# Mutating a nanobody against copper/zinc superoxide dismutase

Target, copper/zinc superoxide dismutase (SODC) from Actinoalloteichus: MVPTGSKVAVTAWGLWDGRTNIVLGVTGLTPGHAYGAHLHQEPCGDEPEDAGPHYQNEVDPVQPSVDPAYANPENEVWLDFTPDADGEAVAMTSVGWRPTGSERRSVVIHAHHTATGEGEAGTAGERLACVTVRA

Starting nanobody, numbered sequentially: QVQLVETGGGLVQAGGSLRLSCAASGNISDIFFMGWFRQAPGKQRELVAAIFIKGRIMYADSVKGRFTISRDNTKGSVYLQMNSLKPEDTAVYYCAADEWVPLGEDLKYWGRGTQVTVSS

Co-folded model of the target and the binder:
């Protein structure tokens, strides 16, 4: 659930050693509420599920992926954040690889912070907002 | 459109200081990110320092404590104060910016760069 007047921006760049930095900026979200955010395989579409599953560097053969060996912040891009008193946040993460195989993907903001436990790893609830990115 | 012009590069002795300036012109009201990247010969471009909305700042580990990024919103300029310079800081320094968009993209605006050479 994203309030009217909210803004989302995603900036990404590669590093000389093959790493990728991704930064998510948000305004106008609920102060103090913990959100999950992840890189997804597909660009945004008309439906939340059109963004597809999380992008994984090493793809879990069991889908949907909830195995912490695959659904973790080193094999996926996680950008979890909690907005400050002004409803603003900047989240950054770095992964040791670059996404391949597509010119466009998405970052999806979810209703809850990202779970890490067995059988639920990578889950963060309802898909609230989607930003198509060029990775 | 936003245009970025860097100034302030040059040759300096190790231990010395330089101040880089980035003048931004055009429609700058929607800029989410402004920052400095550098590229040494034979290497890929790397982030040096960035400033985001509400003055949030990031630095590369290699420059923390030596470099300071700041912004003058009145002039639309971003500055990089570089102290205690080392030969390994030698590179072309680029100003870069990105804007709020419903479709996220790679960094949209880049300056032409300014050379910084630190002699040993």
């Amino acid at each position: 659930m994203v309030p009217t007047g909210s803004k989302v921006a995603v900036t990404a760049w590669g590093l000389w050693d093959g790493r990728t930095n991704i930064v998510l900026g948000v305004t106008g979200l609920t102060p103090g509420h913990a959100y999950g955010a992840h890189l997804h395989q597909e660009p945004c579409g008309d439906e939340p599920e059109d963004a597809g599953p999380h992008y994984q560097n090493e793809v879990d053969p069991v889908q949907p992926s909830v195995d912490p060996a695959y659904a973790n912040p080193e094999n996926e891009v996680w950008l979890d954040f909690t907005p400050d008193a002004d409803g603003e946040a900047v989240a950054m993460t770095s992964v040791g690889w670059r996404p391949t195989g597509s010119e466009r993907r998405s970052v999806v903001i979810h209703a809850h912070h990202t779970a890490t436990g067995e059988g639920e790893a990578g889950t963060a609830g309802e898909r609230l907002a989607c930003v198509t990115v060029r990775a | 459109q936003v245009q970025l012009v860097e100034t302030g590069g040059g040759l300096v002795q190790a231990g010395g200081s330089l101040r880089l300036s980035c003048a931004a012109s055009g429609n700058i009201s929607d800029i989410f990110f402004m920052g400095w990247f550098r590229q040494a010969p034979g290497k890929q471009r790397e982030l040096v320092a960035a400033i985001f909305i509400k003055g949030r700042i990031m630095y590369a580990d290699s420059v923390k404590g030596r470099f300071t990024i700041s912004r003058d919103n009145t002039k639309g300029s971003v500055y990089l104060q570089m102290n205690s310079l080392k030969p390994e800081d030698t590179a072309v320094y680029y100003c870069a910016a990105d804007e709020w968009v419903p479709l996220g993209e790679d960094l949209k605006y880049w300056g032409r760069g300014t050379q910084v050479t630190v002699s040993s």

All structures and outcomes were computed, and none was measured in an experiment.

Round 1. Mutating the binder's glutamate 105 to arginine, in CDR3, left predicted binding about the same. Neither version could be placed reliably on the target, so there were no contacts to compare. The starting sequence remained the working design.

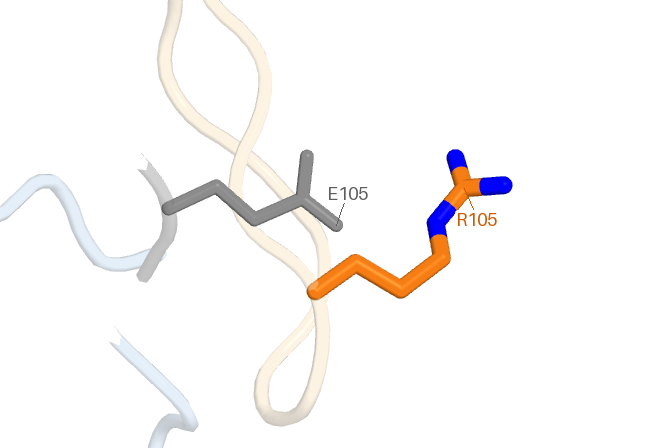
Glutamate 105 (old side chain, gray) to arginine (new, orange), overlaid, with no target residue (blue in other close-ups) near enough to draw. Here and below, any dashes link polar atoms that lie close in one sampled model; only those that persist from model to model count as bonds in the text.

Round 2. Two CDR3 mutations, aspartate 98 to asparagine and tryptophan 100 to phenylalanine, were predicted to improve binding. A defined complex emerged, with Asn98 hydrogen-bonded to the target's Thr11 and Val10 backbone. Phe100 lay across two target strands, Lys7 to Ala9 and Gly25 to Thr27, where small residues could accommodate a flat ring. Both mutations were kept, though their contributions could not be separated.

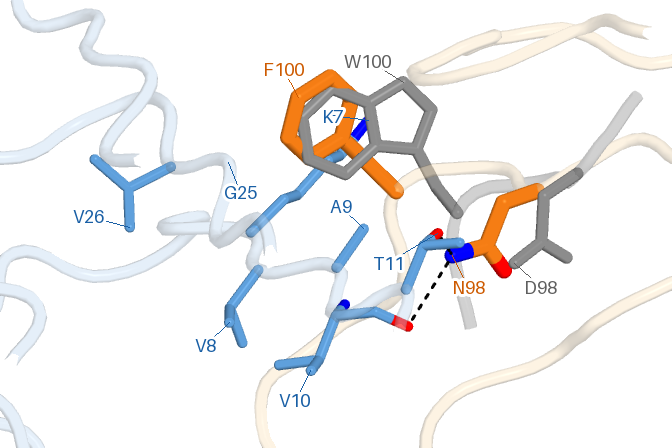
Aspartate 98 to asparagine and tryptophan 100 to phenylalanine, with target Lys7 to Thr11, Gly25 and Val26.

Round 3. Changing aspartate 106 to serine in CDR3 improved predicted binding and was carried forward. Aspartate had rested against target Val10, whereas serine hydrogen-bonded to that residue's backbone and paired main chains with target Thr132. A small hydroxyl probably suited this close approach. Binder Asn98 lost both hydrogen bonds, while Lys108 gained one to target Thr11.

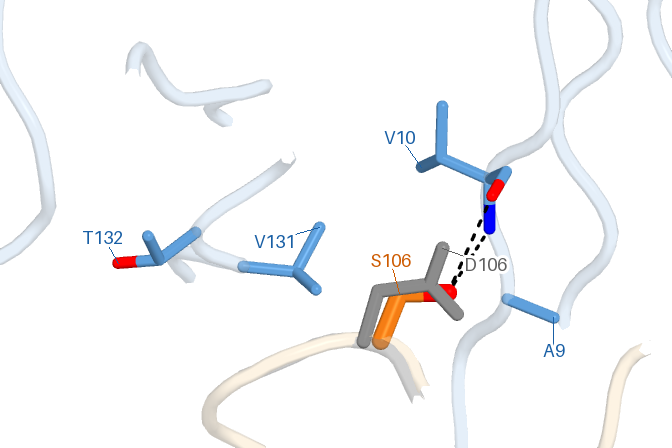
Aspartate 106 to serine, with target Ala9, Val10, Val131 and Thr132.

Round 4. Together, phenylalanine 100 to valine and proline 102 to tyrosine in CDR3 were predicted to impair binding severely. Phe100 had covered two target strands and Pro102 had only grazed target Ser6 and Lys7; the variant had no reliable placement. Losing the ring was a plausible cause, but tyrosine may have contributed.

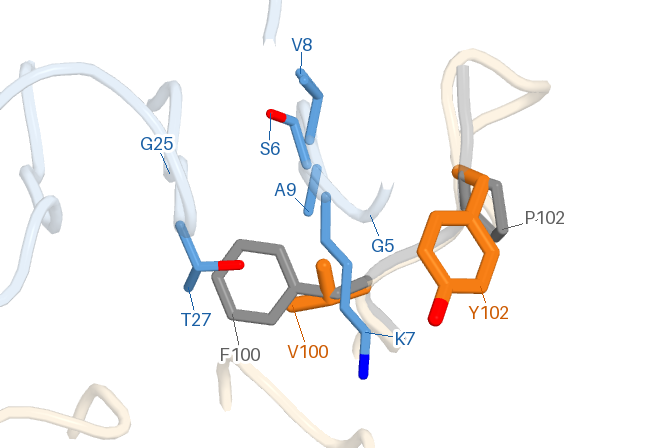
Phenylalanine 100 to valine and proline 102 to tyrosine, with target Gly5 to Ala9, Gly25 and Thr27.

Round 5. The CDR3 mutation lysine 108 to serine was predicted to impair binding. Lysine had hydrogen-bonded to target Thr11, but serine, presumably too short, made no consistent contact. Binder Phe33 gained packing against Thr11 without making up the loss.

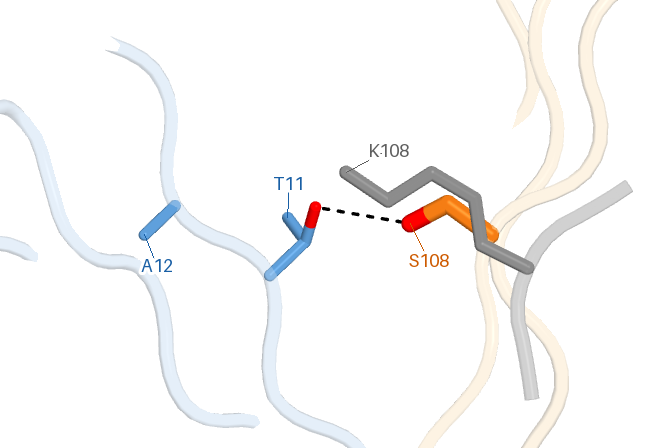
Lysine 108 to serine, with target Thr11 and Ala12.

Round 6. In CDR1, phenylalanine 32 to aspartate greatly impaired predicted binding. The ring had covered target Ala9, Val23, Leu24, Gly25 and Val90, and the variant formed no well-defined complex. This nonpolar patch probably offered a carboxylate nothing to replace its surrounding water.

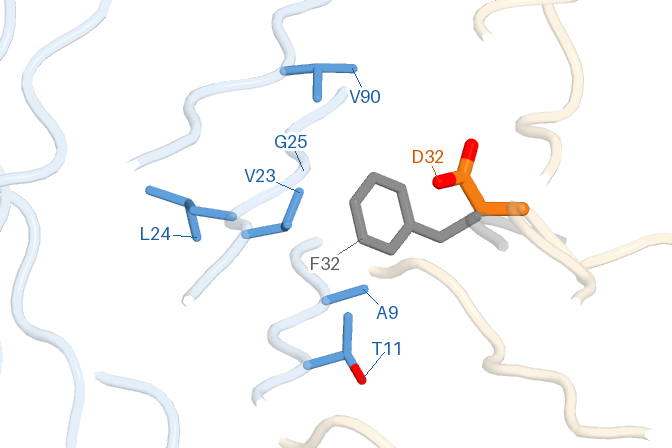
Phenylalanine 32 to aspartate, overlaid on the earlier complex, with target Ala9, Val23, Gly25 and Val90.

Round 7. Combining valine 101 to lysine with serine 106 to lysine in CDR3 was predicted to impair binding sharply. Position 101 lost its main-chain hydrogen bond to target Val8. Lys106 lay against target Arg134 instead of bonding to Val10 and Thr132, and binder Lys108 lost its bond to target Thr11. Either long, charged side chain could have disturbed the loop's close fit.

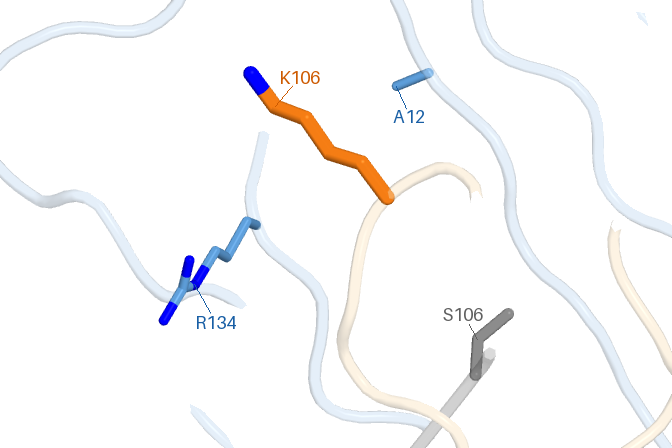
Serine 106 to lysine, overlaid on the variant's complex, with target Ala12 and Arg134.

Round 8. Serine 106 to methionine, made alone, severely impaired predicted binding. Serine had bonded to target Val10 and Thr132, but with methionine the binder had no dependable orientation. Alongside the aspartate and lysine variants, this suggested a preference for a small, neutral hydrogen-bonding residue.

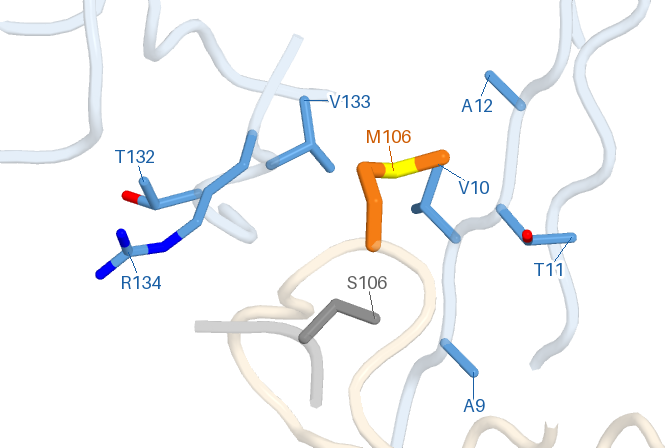
Serine 106 to methionine, overlaid on the earlier complex, with target Ala9 to Ala12 and Thr132 to Arg134.

Round 9. Aspartate 30 to glutamine in CDR1, paired with phenylalanine 100 to glutamine, was predicted to impair binding greatly. The pair removed both the charge that formed a salt bridge with target Lys7 and the ring that spanned two target strands. No reliable complex remained, and neither mutation could be blamed individually.

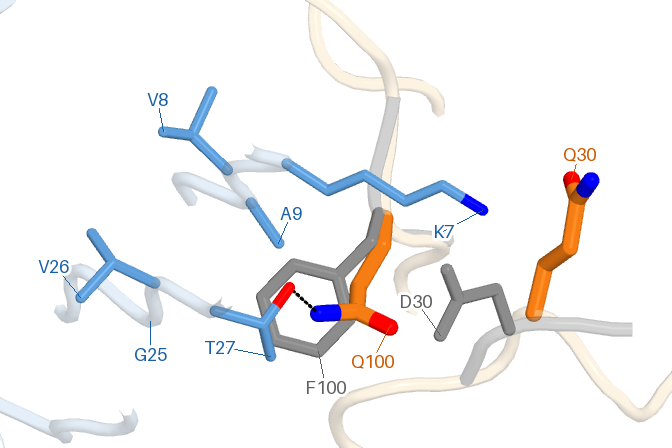
Aspartate 30 and phenylalanine 100 each to glutamine, with target Lys7 to Ala9 and Gly25 to Thr27.

Round 10. Mutating phenylalanine 100 to proline caused a large predicted impairment of binding. Proline merely brushed target Lys7 to Ala9 and no longer reached Gly25 to Thr27, while the hydrogen bond to target Thr11 passed from binder Lys108 to Asn98. This single mutation supported the aromatic ring's importance, although proline may also have strained the loop.

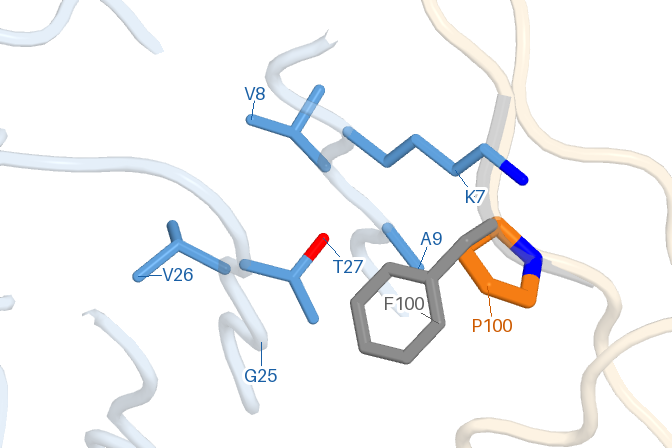
Phenylalanine 100 to proline, with target Lys7 to Ala9 and Gly25 to Thr27.

Round 11. Asparagine 98 to valine was predicted to improve binding and entered the working design, unchanged since round 3. Asparagine had only skimmed target Ala9 to Thr11, whereas valine packed against Thr11, perhaps a better use of the space than an amide with no target partner. Binder Val101 also gained packing against target Val8, and Lys108 a hydrogen bond to the target's Ala12 backbone.

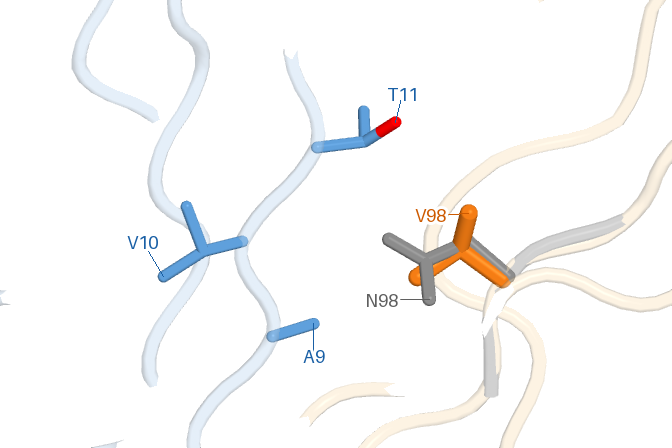
Asparagine 98 to valine, with target Ala9, Val10 and Thr11.

Round 12. Phenylalanine 32 to isoleucine, with leucine 103 to tyrosine in CDR3, impaired predicted binding. Ile32 retained contact with target Ala9, Gly25 and Val90 but lost Val23 and Leu24. Leu103 had hardly touched the target, while Tyr103 met its Val2, Ser6, Val8, Ala129 and Val131 and hydrogen-bonded to Ser6. These gains apparently did not offset the losses, which included binder Gly104's main-chain bond to target Thr132.

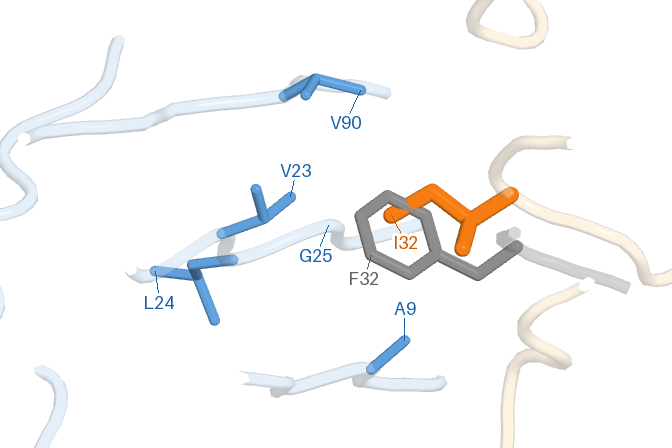
Phenylalanine 32 to isoleucine, with target Ala9, Val23 to Gly25 and Val90.

Round 13. Phenylalanine 32 to aspartate, now in the design carrying Val98, was again predicted to impair binding severely. Without the ring on the nonpolar patch around target Val23 and Gly25, the binder once more lacked a reliable placement.

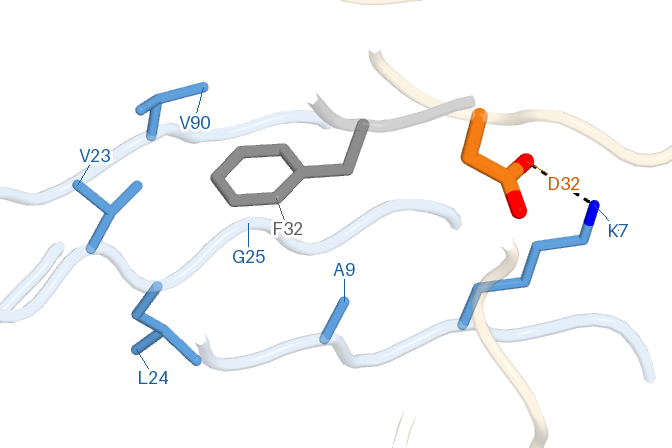
Phenylalanine 32 to aspartate, with target Lys7, Ala9, Val23 to Gly25 and Val90.

Round 14. Changing proline 102 to histidine was predicted to improve binding and was kept. Proline had scarcely reached target Ser6 and Lys7, but histidine packed against target Thr4 and hydrogen-bonded to the Ser6 backbone. Its polar ring probably suited this stretch of exposed backbone, outweighing the loss of binder Val101's packing against target Val8.

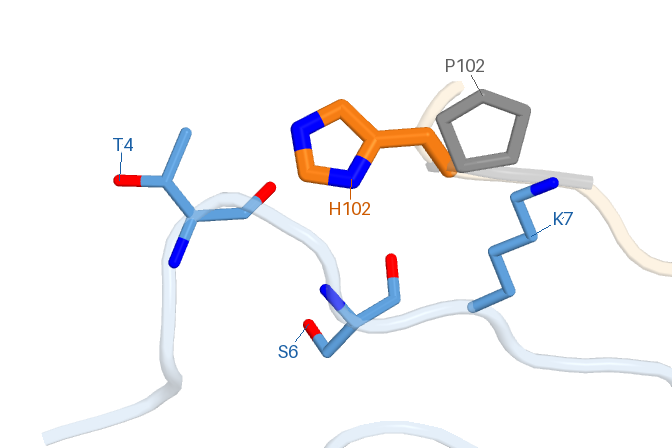
Proline 102 to histidine, with target Thr4, Ser6 and Lys7.

Round 15. With valine 98 to threonine, predicted binding was essentially unchanged, and valine stayed. Packing against target Thr11 faded to a light touch, while binder Phe52 gained contact with target Trp13. Threonine's similar branched shape may explain the tolerance.

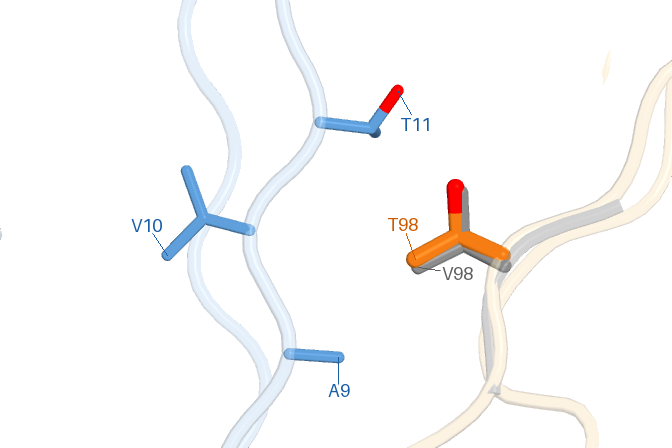
Valine 98 to threonine, with target Ala9, Val10 and Thr11.

Round 16. Phenylalanine 52 to leucine in CDR2 and leucine 103 to histidine together improved predicted binding, and both were retained. Position 52 kept target Val23 but lost Met92, and neither residue at 103 made a persistent contact. Binder Phe33 gained target Trp13, His102 gained target Gly5 and Lys7, and Arg56 lost its bond to the target's Val90 backbone. The mutated residues' own contacts did not explain the improvement.

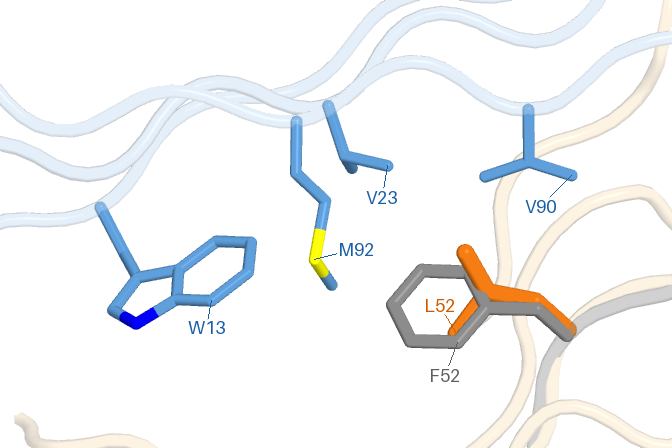
Phenylalanine 52 to leucine, with target Trp13, Val23, Val90 and Met92.

Round 17. In CDR1, phenylalanine 33 to leucine was predicted to impair binding greatly. The ring had contacted target Thr11, Trp13 and Val23, whereas leucine only grazed Val23. The binder shifted, its Asp30 losing the salt bridge to target Lys7 and its Phe32 sliding from target Val23 and Leu24 toward Val8, Val26 and Thr27. Phe33 therefore seemed to hold CDR1 in position.

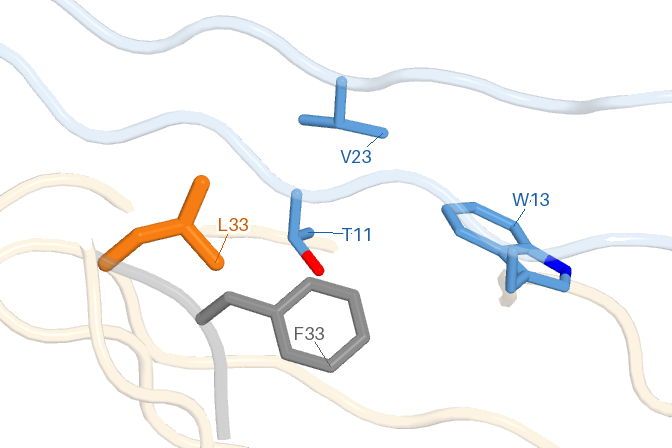
Phenylalanine 33 to leucine, with target Thr11, Trp13 and Val23.

The best design was that of round 16, carrying Leu52, Val98, Phe100, His102, His103 and Ser106. It had a confidently modelled interface and was predicted to bind far better than the starting nanobody.

Final sequence: QVQLVETGGGLVQAGGSLRLSCAASGNISDIFFMGWFRQAPGKQRELVAAILIKGRIMYADSVKGRFTISRDNTKGSVYLQMNSLKPEDTAVYYCAAVEFVHHGESLKYWGRGTQVTVSS

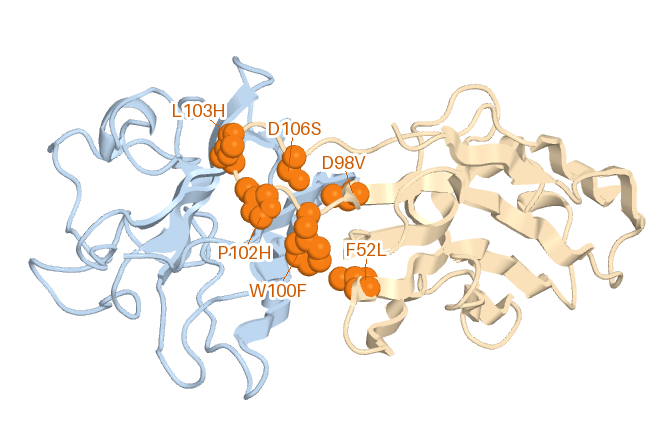
The final complex, with the target pale blue, the binder pale orange and the mutated side chains as orange spheres.

Overall, the predictions favored phenylalanines at binder positions 32, 33 and 100, covering the largely nonpolar face of the target's strands. They also favored a close-fitting CDR3, with main-chain bonds to target Val8 and Thr132, a small serine at 106 and a long lysine at 108. Valine or threonine suited position 98, and histidine suited 102.

Salt bridges completed the modelled interface: binder Asp30 with target Lys7, binder Lys54 with target Asp84, Asp86 and Glu88, and binder Glu105 with target Arg104 and Arg134. Their individual value was not established. The predictions argued against putting charge on the nonpolar patch, replacing the three rings with smaller side chains, enlarging position 106 or shortening position 108.